The target is an ATPase from Rhodocyclales.

Target sequence: MSRHSKATSSHPVRHDRLIQEHRHDPYAERAKPAEPAACPDCGAVFHGGRWRQGTAAADAHARVCPACKRVRDKFPAGVVMIGGEFGAAEKDEYLRLIEHEANAEGGEHAIERIMDIDEEDGTLVVTTTGVHLARRIGEALQHAHRGLLEFKYSDSECFVRVYFWH

Starting minibinder sequence: MSLVSAIEAFIKREIRKFKPSDADKLKRMLKFFEPIVRNLERFPRDEEEREEAEELQRIYEELAEELRERQREYEEREEQ

Computed backbone of the complex, before any changes:
């Protein structure tokens, strides 16, 4: 994808506000679910106009959340690829850092989580249900380790590829 | 400049310097392209990504062949 207006100045907690939001998120709900709602797959509750961690009200109706729809379809919003010259100790630190970022992001946005962590030919491949978590992982890697980082956002859908090279 | 282009340039430079002790390291670095190409081919999000996968495959094949040539040249000289 050619450039979104990436040169916007800002250092946000959430990149999608500084990096132009994608026009189309195929998993965005056209209408907000009626409250109370709960996801039967992961237990997230729809409360206050957002999906959150919590306990469903007794009368909550079932509604699969956007994150679980992506999991069912195997269609991530983020792909983080970690390559380069790193050993087992660095790999363990990357995995702890990835888990830490997922826990922190999930506390604010229940629909941002890890789908899978795999290793292909020495490259770690992390898939996420949201672009914010993928971005946070890349930023945390760069902050904690020396390496090269690139974000590649799609123009056409809510999607990011994150490359980190140690 | 993209990260992948920076990695390509680095590998090209190190292959030209060719040190036999670096051969395995360079092979591992080249393998970084393989998962990227597979991921792009499996789920291309647009035509640009399909083109990128093809270009990365060509780059990988060229660099891998150049590394093999350097290694063969070194081995031939060592037989003297």
């Amino acid at each position: 994808m050619s450039r979104h207006s990436k040169a916007t100045s800002s250092h946000p907690v959430r990149h999608d506000r500084l990096i132009q939001e994608h026009r189309h998120d195929p998993y965005a709900e056209r209408a907000k679910p009626a409250e109370p709602a709960a996801c039967p797959d992961c237990g997230a509750v729809f409360h206050g106009g957002r999906w959150r961690q919590g306990t469903a009200a007794a009368d909550a109706h079932a509604r699969v959340c956007p994150a679980c729809k992506r999991v069912r379809d195997k269609f991530p919003a983020g792909v983080v690829m970690i390559g380069g010259e790193f050993g087992a100790a660095e790999k363990d630190e990357y995995l702890r850092l990835i888990e830490h970022e997922a826990n922190a992001e999930g506390g604010e946005h229940a629909i941002e989580r890890i789908m899978d962590i795999d290793e292909e030919d020495g490259t770690l491949v992390v898939t996420t249900t949201g672009v914010h978590l993928a971005r946070r992982i890349g930023e945390a890697l760069q902050h904690a380790h020396r390496g090269l980082l690139e974000f590649k956002y799609s123009d056409s859908e809510c999607f990011v590829r994150v490359y980190f090279w140690h | 400049m993209s990260l992948v282009s920076a990695i390509e340039a680095f590998i090209k430079r190190e292959i030209r310097k060719f040190k036999p002790s670096d051969a395995d390291k360079l092979k591992r670095m080249l393998k970084f392209f393989e998962p990227i190409v597979r991921n792009l081919e499996r789920f291309p999000r647009d035509e640009e990504e399909r083109e990128e996968a093809e270009e990365l495959q060509r780059i990988y094949e060229e660099l891998a062949e150049e590394l093999r040539e350097r290694q063969r040249e070194y081995e031939e000289r060592e037989e003297q």

All structures and outcomes described here are computed predictions, and none is a laboratory measurement.

What does E49R do to the binder, whose E49 in helix 3 rests against target R161 and forms a salt bridge with it? Computed binding goes down sharply, and the model cannot place the binder reliably. Turning an attractive pair into neighbouring positive charges probably explains this. The starting design remains the reference, meaning the best design so far, on which each new mutation is made.

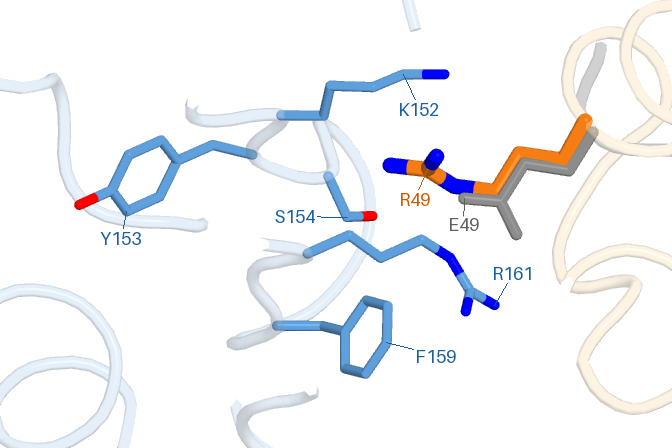
E49R overlaid on the reference pose near target K152, F159 and R161, with the old side chain gray, the new one orange and target residues blue. Here and below, any dashes link polar atoms that lie close in one sampled model; the description keeps to bonds found in a majority of the models.

What if the same glutamate, paired with target R161, is shortened by E49D? This is a much better predicted binder and becomes the reference. D49 keeps the salt bridge, and binder N39 now lies against target M81. Aspartate may supply the needed charge with less flexibility and a closer fit.

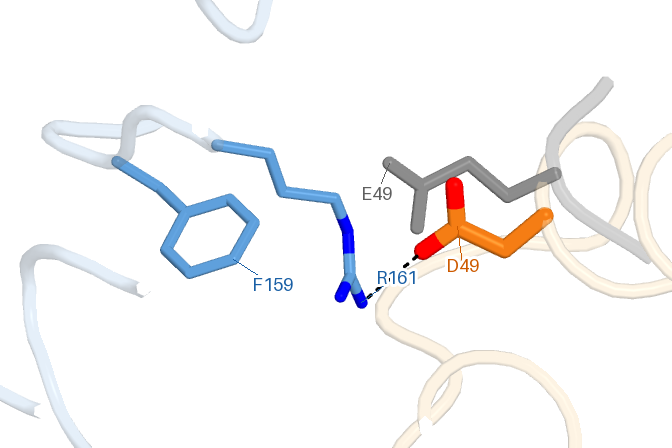
E49D beside target F159 and R161.

How do K25R and R45M fare together? K25, in binder helix 2, only grazes target E85. R45, in a binder loop, lies against target F75 and F159, hydrogen-bonds to the P76 backbone and pairs with E157, though it sits near the positive R70. The mutations are predicted to diminish binding greatly. The binder shifts, R25 settles against E85, and M45 merely brushes R161. Losing the arginine's network is a plausible cause, but this design cannot separate the two changes.

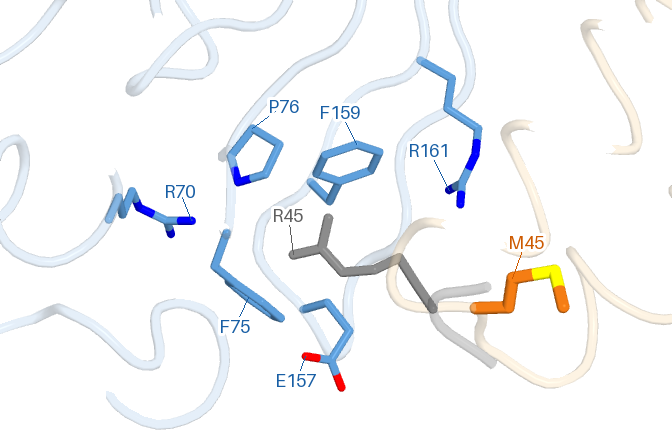
R45M with target R70, F75, P76, E157, F159 and R161.

What happens with R45M alone, at that same site among target F75, P76, E157 and F159? Computed binding goes down. The binder moves, M45 finds no lasting partner, and binder N39 loses its hydrogen bond to target R161. Methionine is long but cannot replace arginine's polar bonds, which appear to outweigh any repulsion from R70.

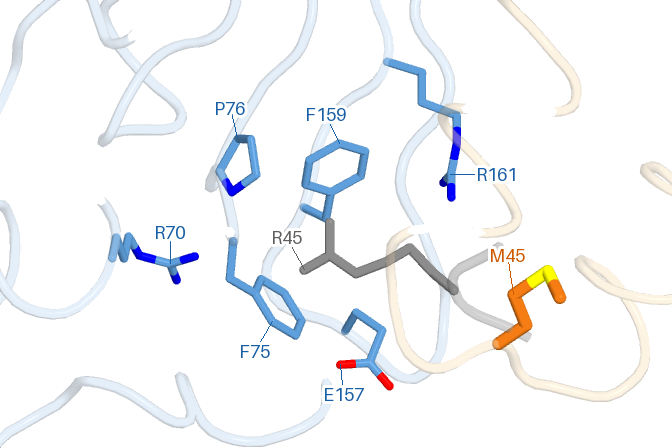
R45M near target F75, P76, E157 and F159.

Binder loop residue F43 hydrogen-bonds to target R161 through its backbone, so what follows from F43M? The design is a far poorer predicted binder, with no dependable docked position. A backbone bond does not explain this side-chain preference, although the ring might help shape the loop.

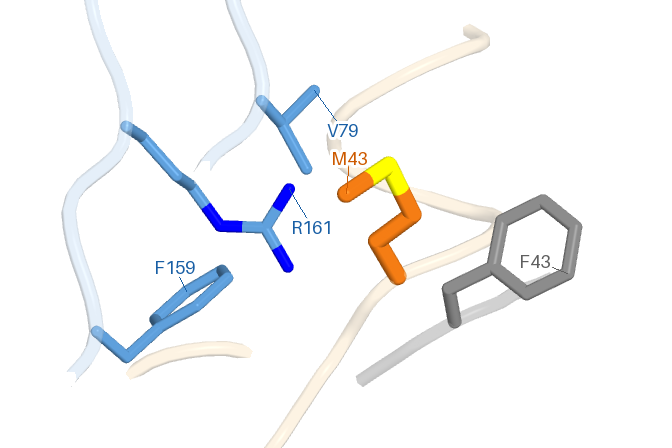
F43M overlaid on the reference pose near target V79, F159 and R161.

What about I7F with M29I, where the original residues, in binder helices 1 and 2, both touch target W165? Computed binding goes down. F7 contacts target L148 instead, I29 holds no stable contact, and binder L3 also leaves W165. All the new side chains are hydrophobic, so the likely problem is their fit around the tryptophan, though neither mutation is tested alone.

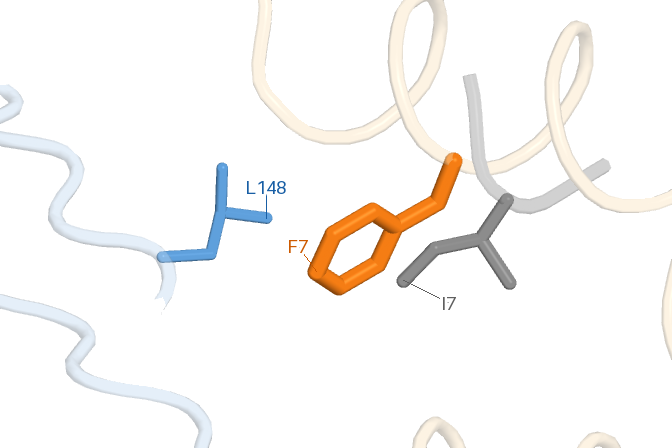
I7F beside target L148, with the old binder overlaid on the new pose.

Where do L3T and D49H lead? Binder L3, in helix 1, touches target L148, E150, Y163 and W165 and makes a backbone hydrogen bond to E150, while D49 pairs with R161. Together they are predicted to diminish binding substantially. In a shifted pose, T3 touches only K152, H49 meets R161 without a salt bridge, and binder E52 loses its pairing with K152. Reduced hydrophobic contact and lost charge could both contribute.

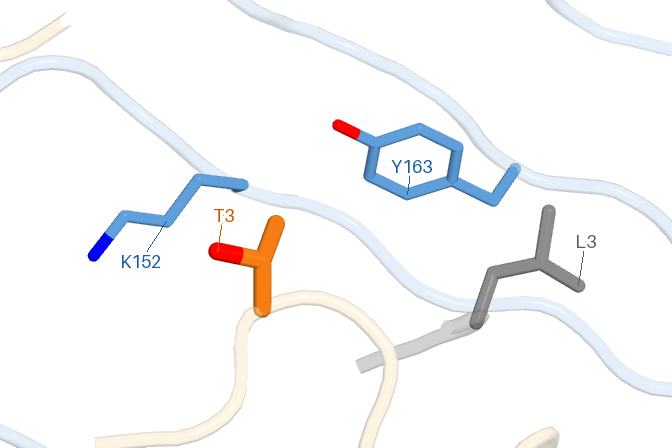
L3T near target K152 and Y163, with the old binder overlaid on the new pose.

What comes of K25Q and E52D, given that binder K25 grazes target E85 and E52, in helix 3, forms a salt bridge with K152? The pair is predicted to boost binding, and both mutations enter the reference. Q25 has no regular target contact, while D52 keeps the bridge. Helix 1 rearranges its contacts: L3 trades target L148 and E150 for K152, and binder A6 and F10 take up E150 and L148. A shorter acid may again suit its partner, but the credit cannot be divided.

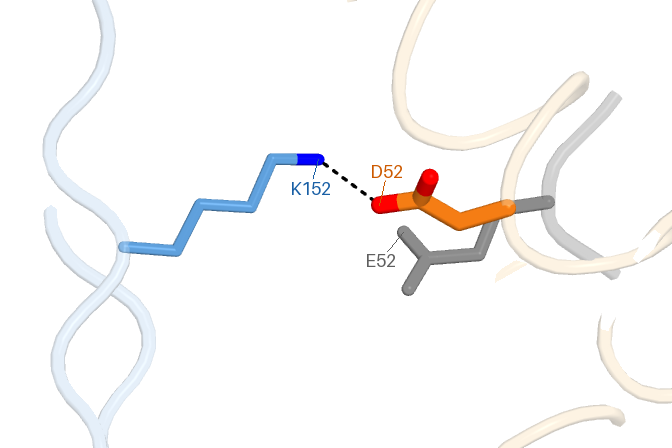
E52D beside target K152.

How does the binder respond to I7V and N39V? I7 touches target W165, and N39, in helix 2, touches M81 and hydrogen-bonds to R161. Computed binding goes down steeply. V7 has no consistent partner, and V39 contacts M81 and V125 but cannot make the side-chain hydrogen bond. The added hydrophobic contact apparently fails to repay these combined losses.

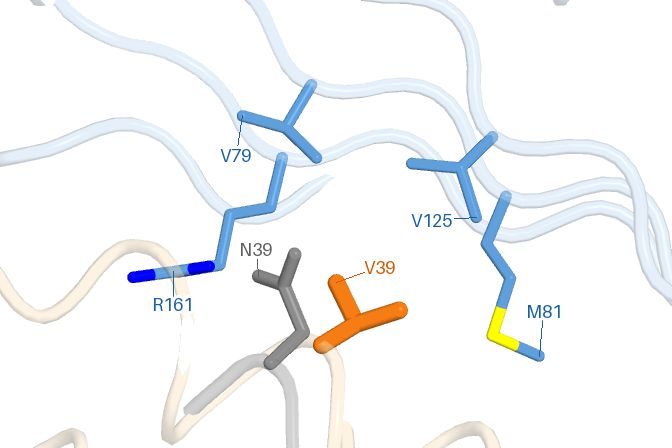
N39V among target V79, M81, V125 and R161.

What of L3W with D46Q, when binder L3 touches target K152 and Y163 and loop residue D46 lightly brushes K152 and S154? This is a much poorer predicted binder. W3 retains the leucine's partners, Q46 hydrogen-bonds to S154 and the D155 backbone, and binder N39 leaves M81. These contacts do not readily explain so large a drop, though tryptophan's bulk or the missing negative charge might.

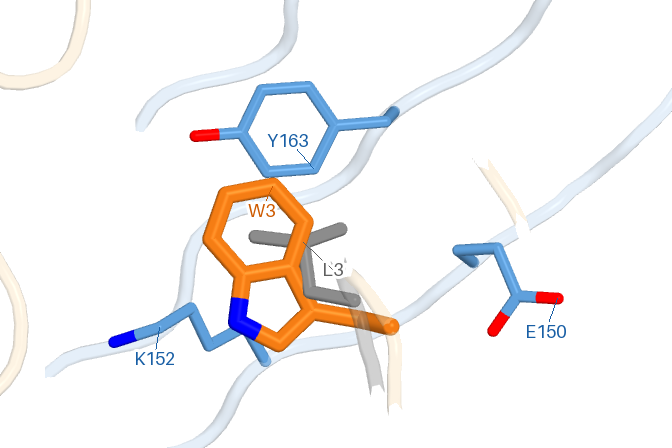
L3W near target E150, K152 and Y163.

And D46S by itself, changing only that light contact with target K152 and S154? It is predicted to diminish binding greatly. S46 makes no persistent target contact, even as binder R42 and E48 gain salt bridges to target E120 and K152. The contacts leave the loss unexplained. Aspartate may steady the loop or complement nearby positive charge, which would also fit the D46Q design.

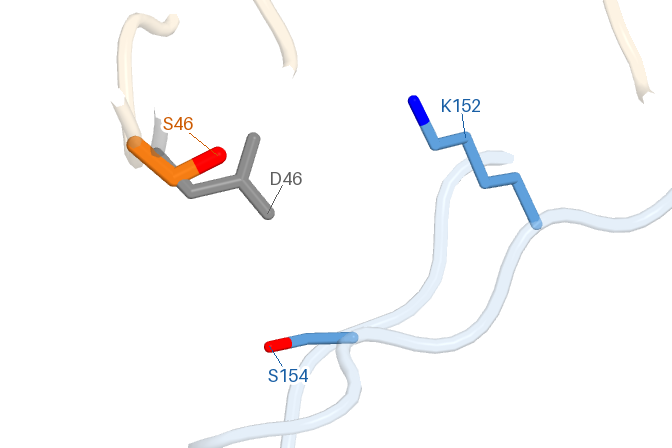
D46S near target K152 and S154.

What is the effect of N39S with D49A? Binder N39 touches target M81 and hydrogen-bonds to R161, and D49 now bridges to both K152 and R161. Computed binding goes down a long way, and no reliable complex emerges. Trimming two partners of R161 at once probably undermines that anchor, although their separate shares are unknown.

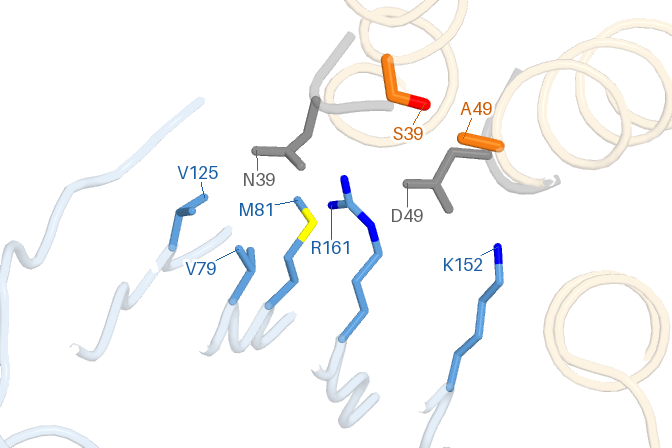
N39S and D49A overlaid on the reference pose near target M81, K152 and R161.

What does P35A do in binder helix 2, where the proline rests on target T123? The design is a better predicted binder and becomes the reference. A35 still touches T123. Farther away, binder M1 gains contacts with target K152 and Y163 and S2 makes a backbone hydrogen bond to E150, while L3, A6 and F10 give up some contacts. Alanine restores the backbone hydrogen-bond donor that proline lacks, so a more regular helix may seat the binder better.

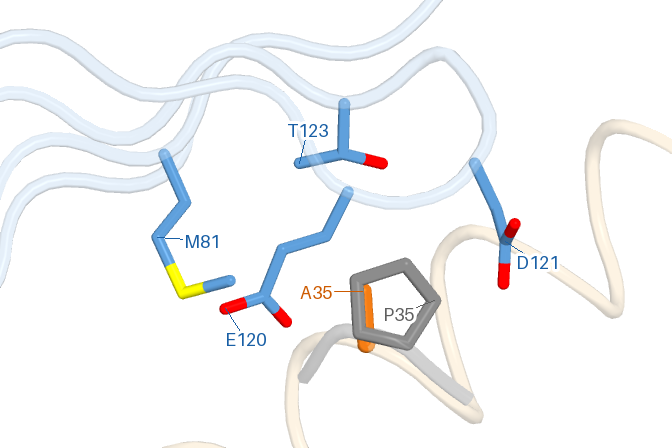
P35A near target M81, E120, D121 and T123.

How about K31N, at a position in binder helix 2 that just grazes target D121? Computed binding stays about the same, and the reference is kept. N31 rests against D121, while binder R28 loses its close packing with target E85. The lysine's charge seems to contribute little here.

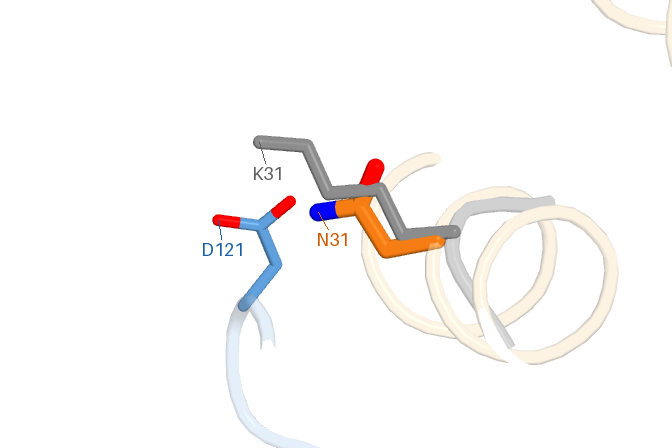
K31N beside target D121.

What happens with E47D, in binder helix 3, where the glutamate has no regular target partner? Predicted binding is essentially unchanged, so the reference stands. D47 has no partner either. Shortening an acid presumably matters little when it is not engaging the target.

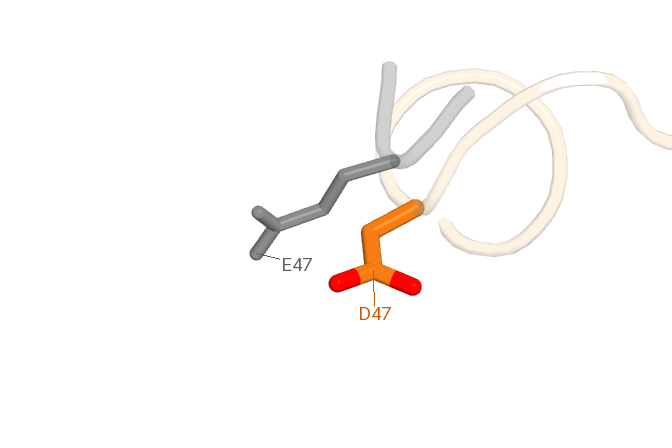
E47D, with no target residue close enough to be drawn.

How do Q25R and R45M behave on this reference? Binder Q25 brushes target E85, and R45 still touches F75 and F159 and bonds to P76 and E157. The result is a poorer predicted binder. R25 lies against E85, and M45 keeps both aromatic contacts but neither polar bond. Binder M1 and S2 also lose their recently gained contacts. Alongside R45M alone, this suggests that hydrophobic contact is not enough at position 45.

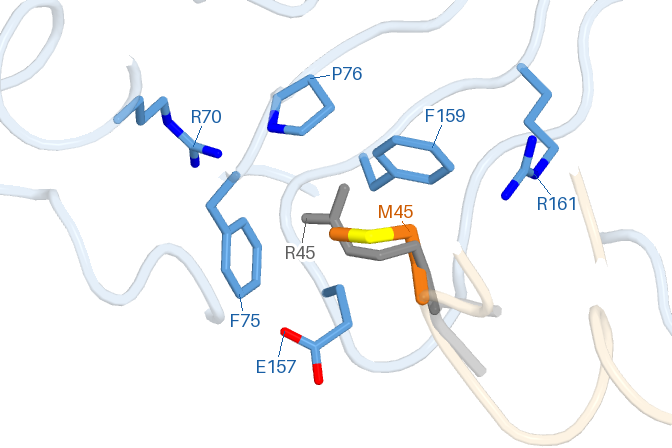
R45M with target R70, F75, P76, E157, F159 and R161.

The best design overall carries K25Q, P35A, E49D and E52D. It is a far better predicted binder than the starting design, and its interface is modelled with confidence.

Final sequence: MSLVSAIEAFIKREIRKFKPSDADQLKRMLKFFEAIVRNLERFPRDEEDREDAEELQRIYEELAEELRERQREYEEREEQ

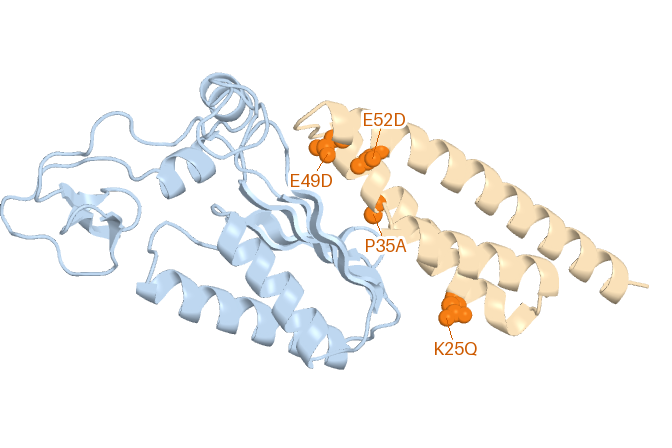
The whole final complex, with the target pale blue, the binder pale orange and side chains that differ from the start as orange spheres.

What, then, does this target want? The predictions favor short acids facing its positive residues: binder D49 at target R161 and, with less certain credit, D52 at K152. They favor keeping binder N39 as a hydrogen-bond partner for R161, and R45 to combine contact with target F75 and F159 with polar bonds to P76 and E157. Binder F43 and D46 also appear important, beyond what their contacts show.

Across target M81, L148, Y163 and W165, the modelled interface rests on hydrophobic binder residues L3, I7, M29, F32 and I36. The replacements tried at 3, 7 and 29 all came in pairs and lowered computed binding, while 32 and 36 are untested. Alanine is favored over proline at 35, and positions 31 and 47 tolerate the changes tried. The predictions argue against positive charge at 49, stripping R161 of its partners, and replacing the loop residues at 43, 45 and 46 with the uncharged alternatives tested.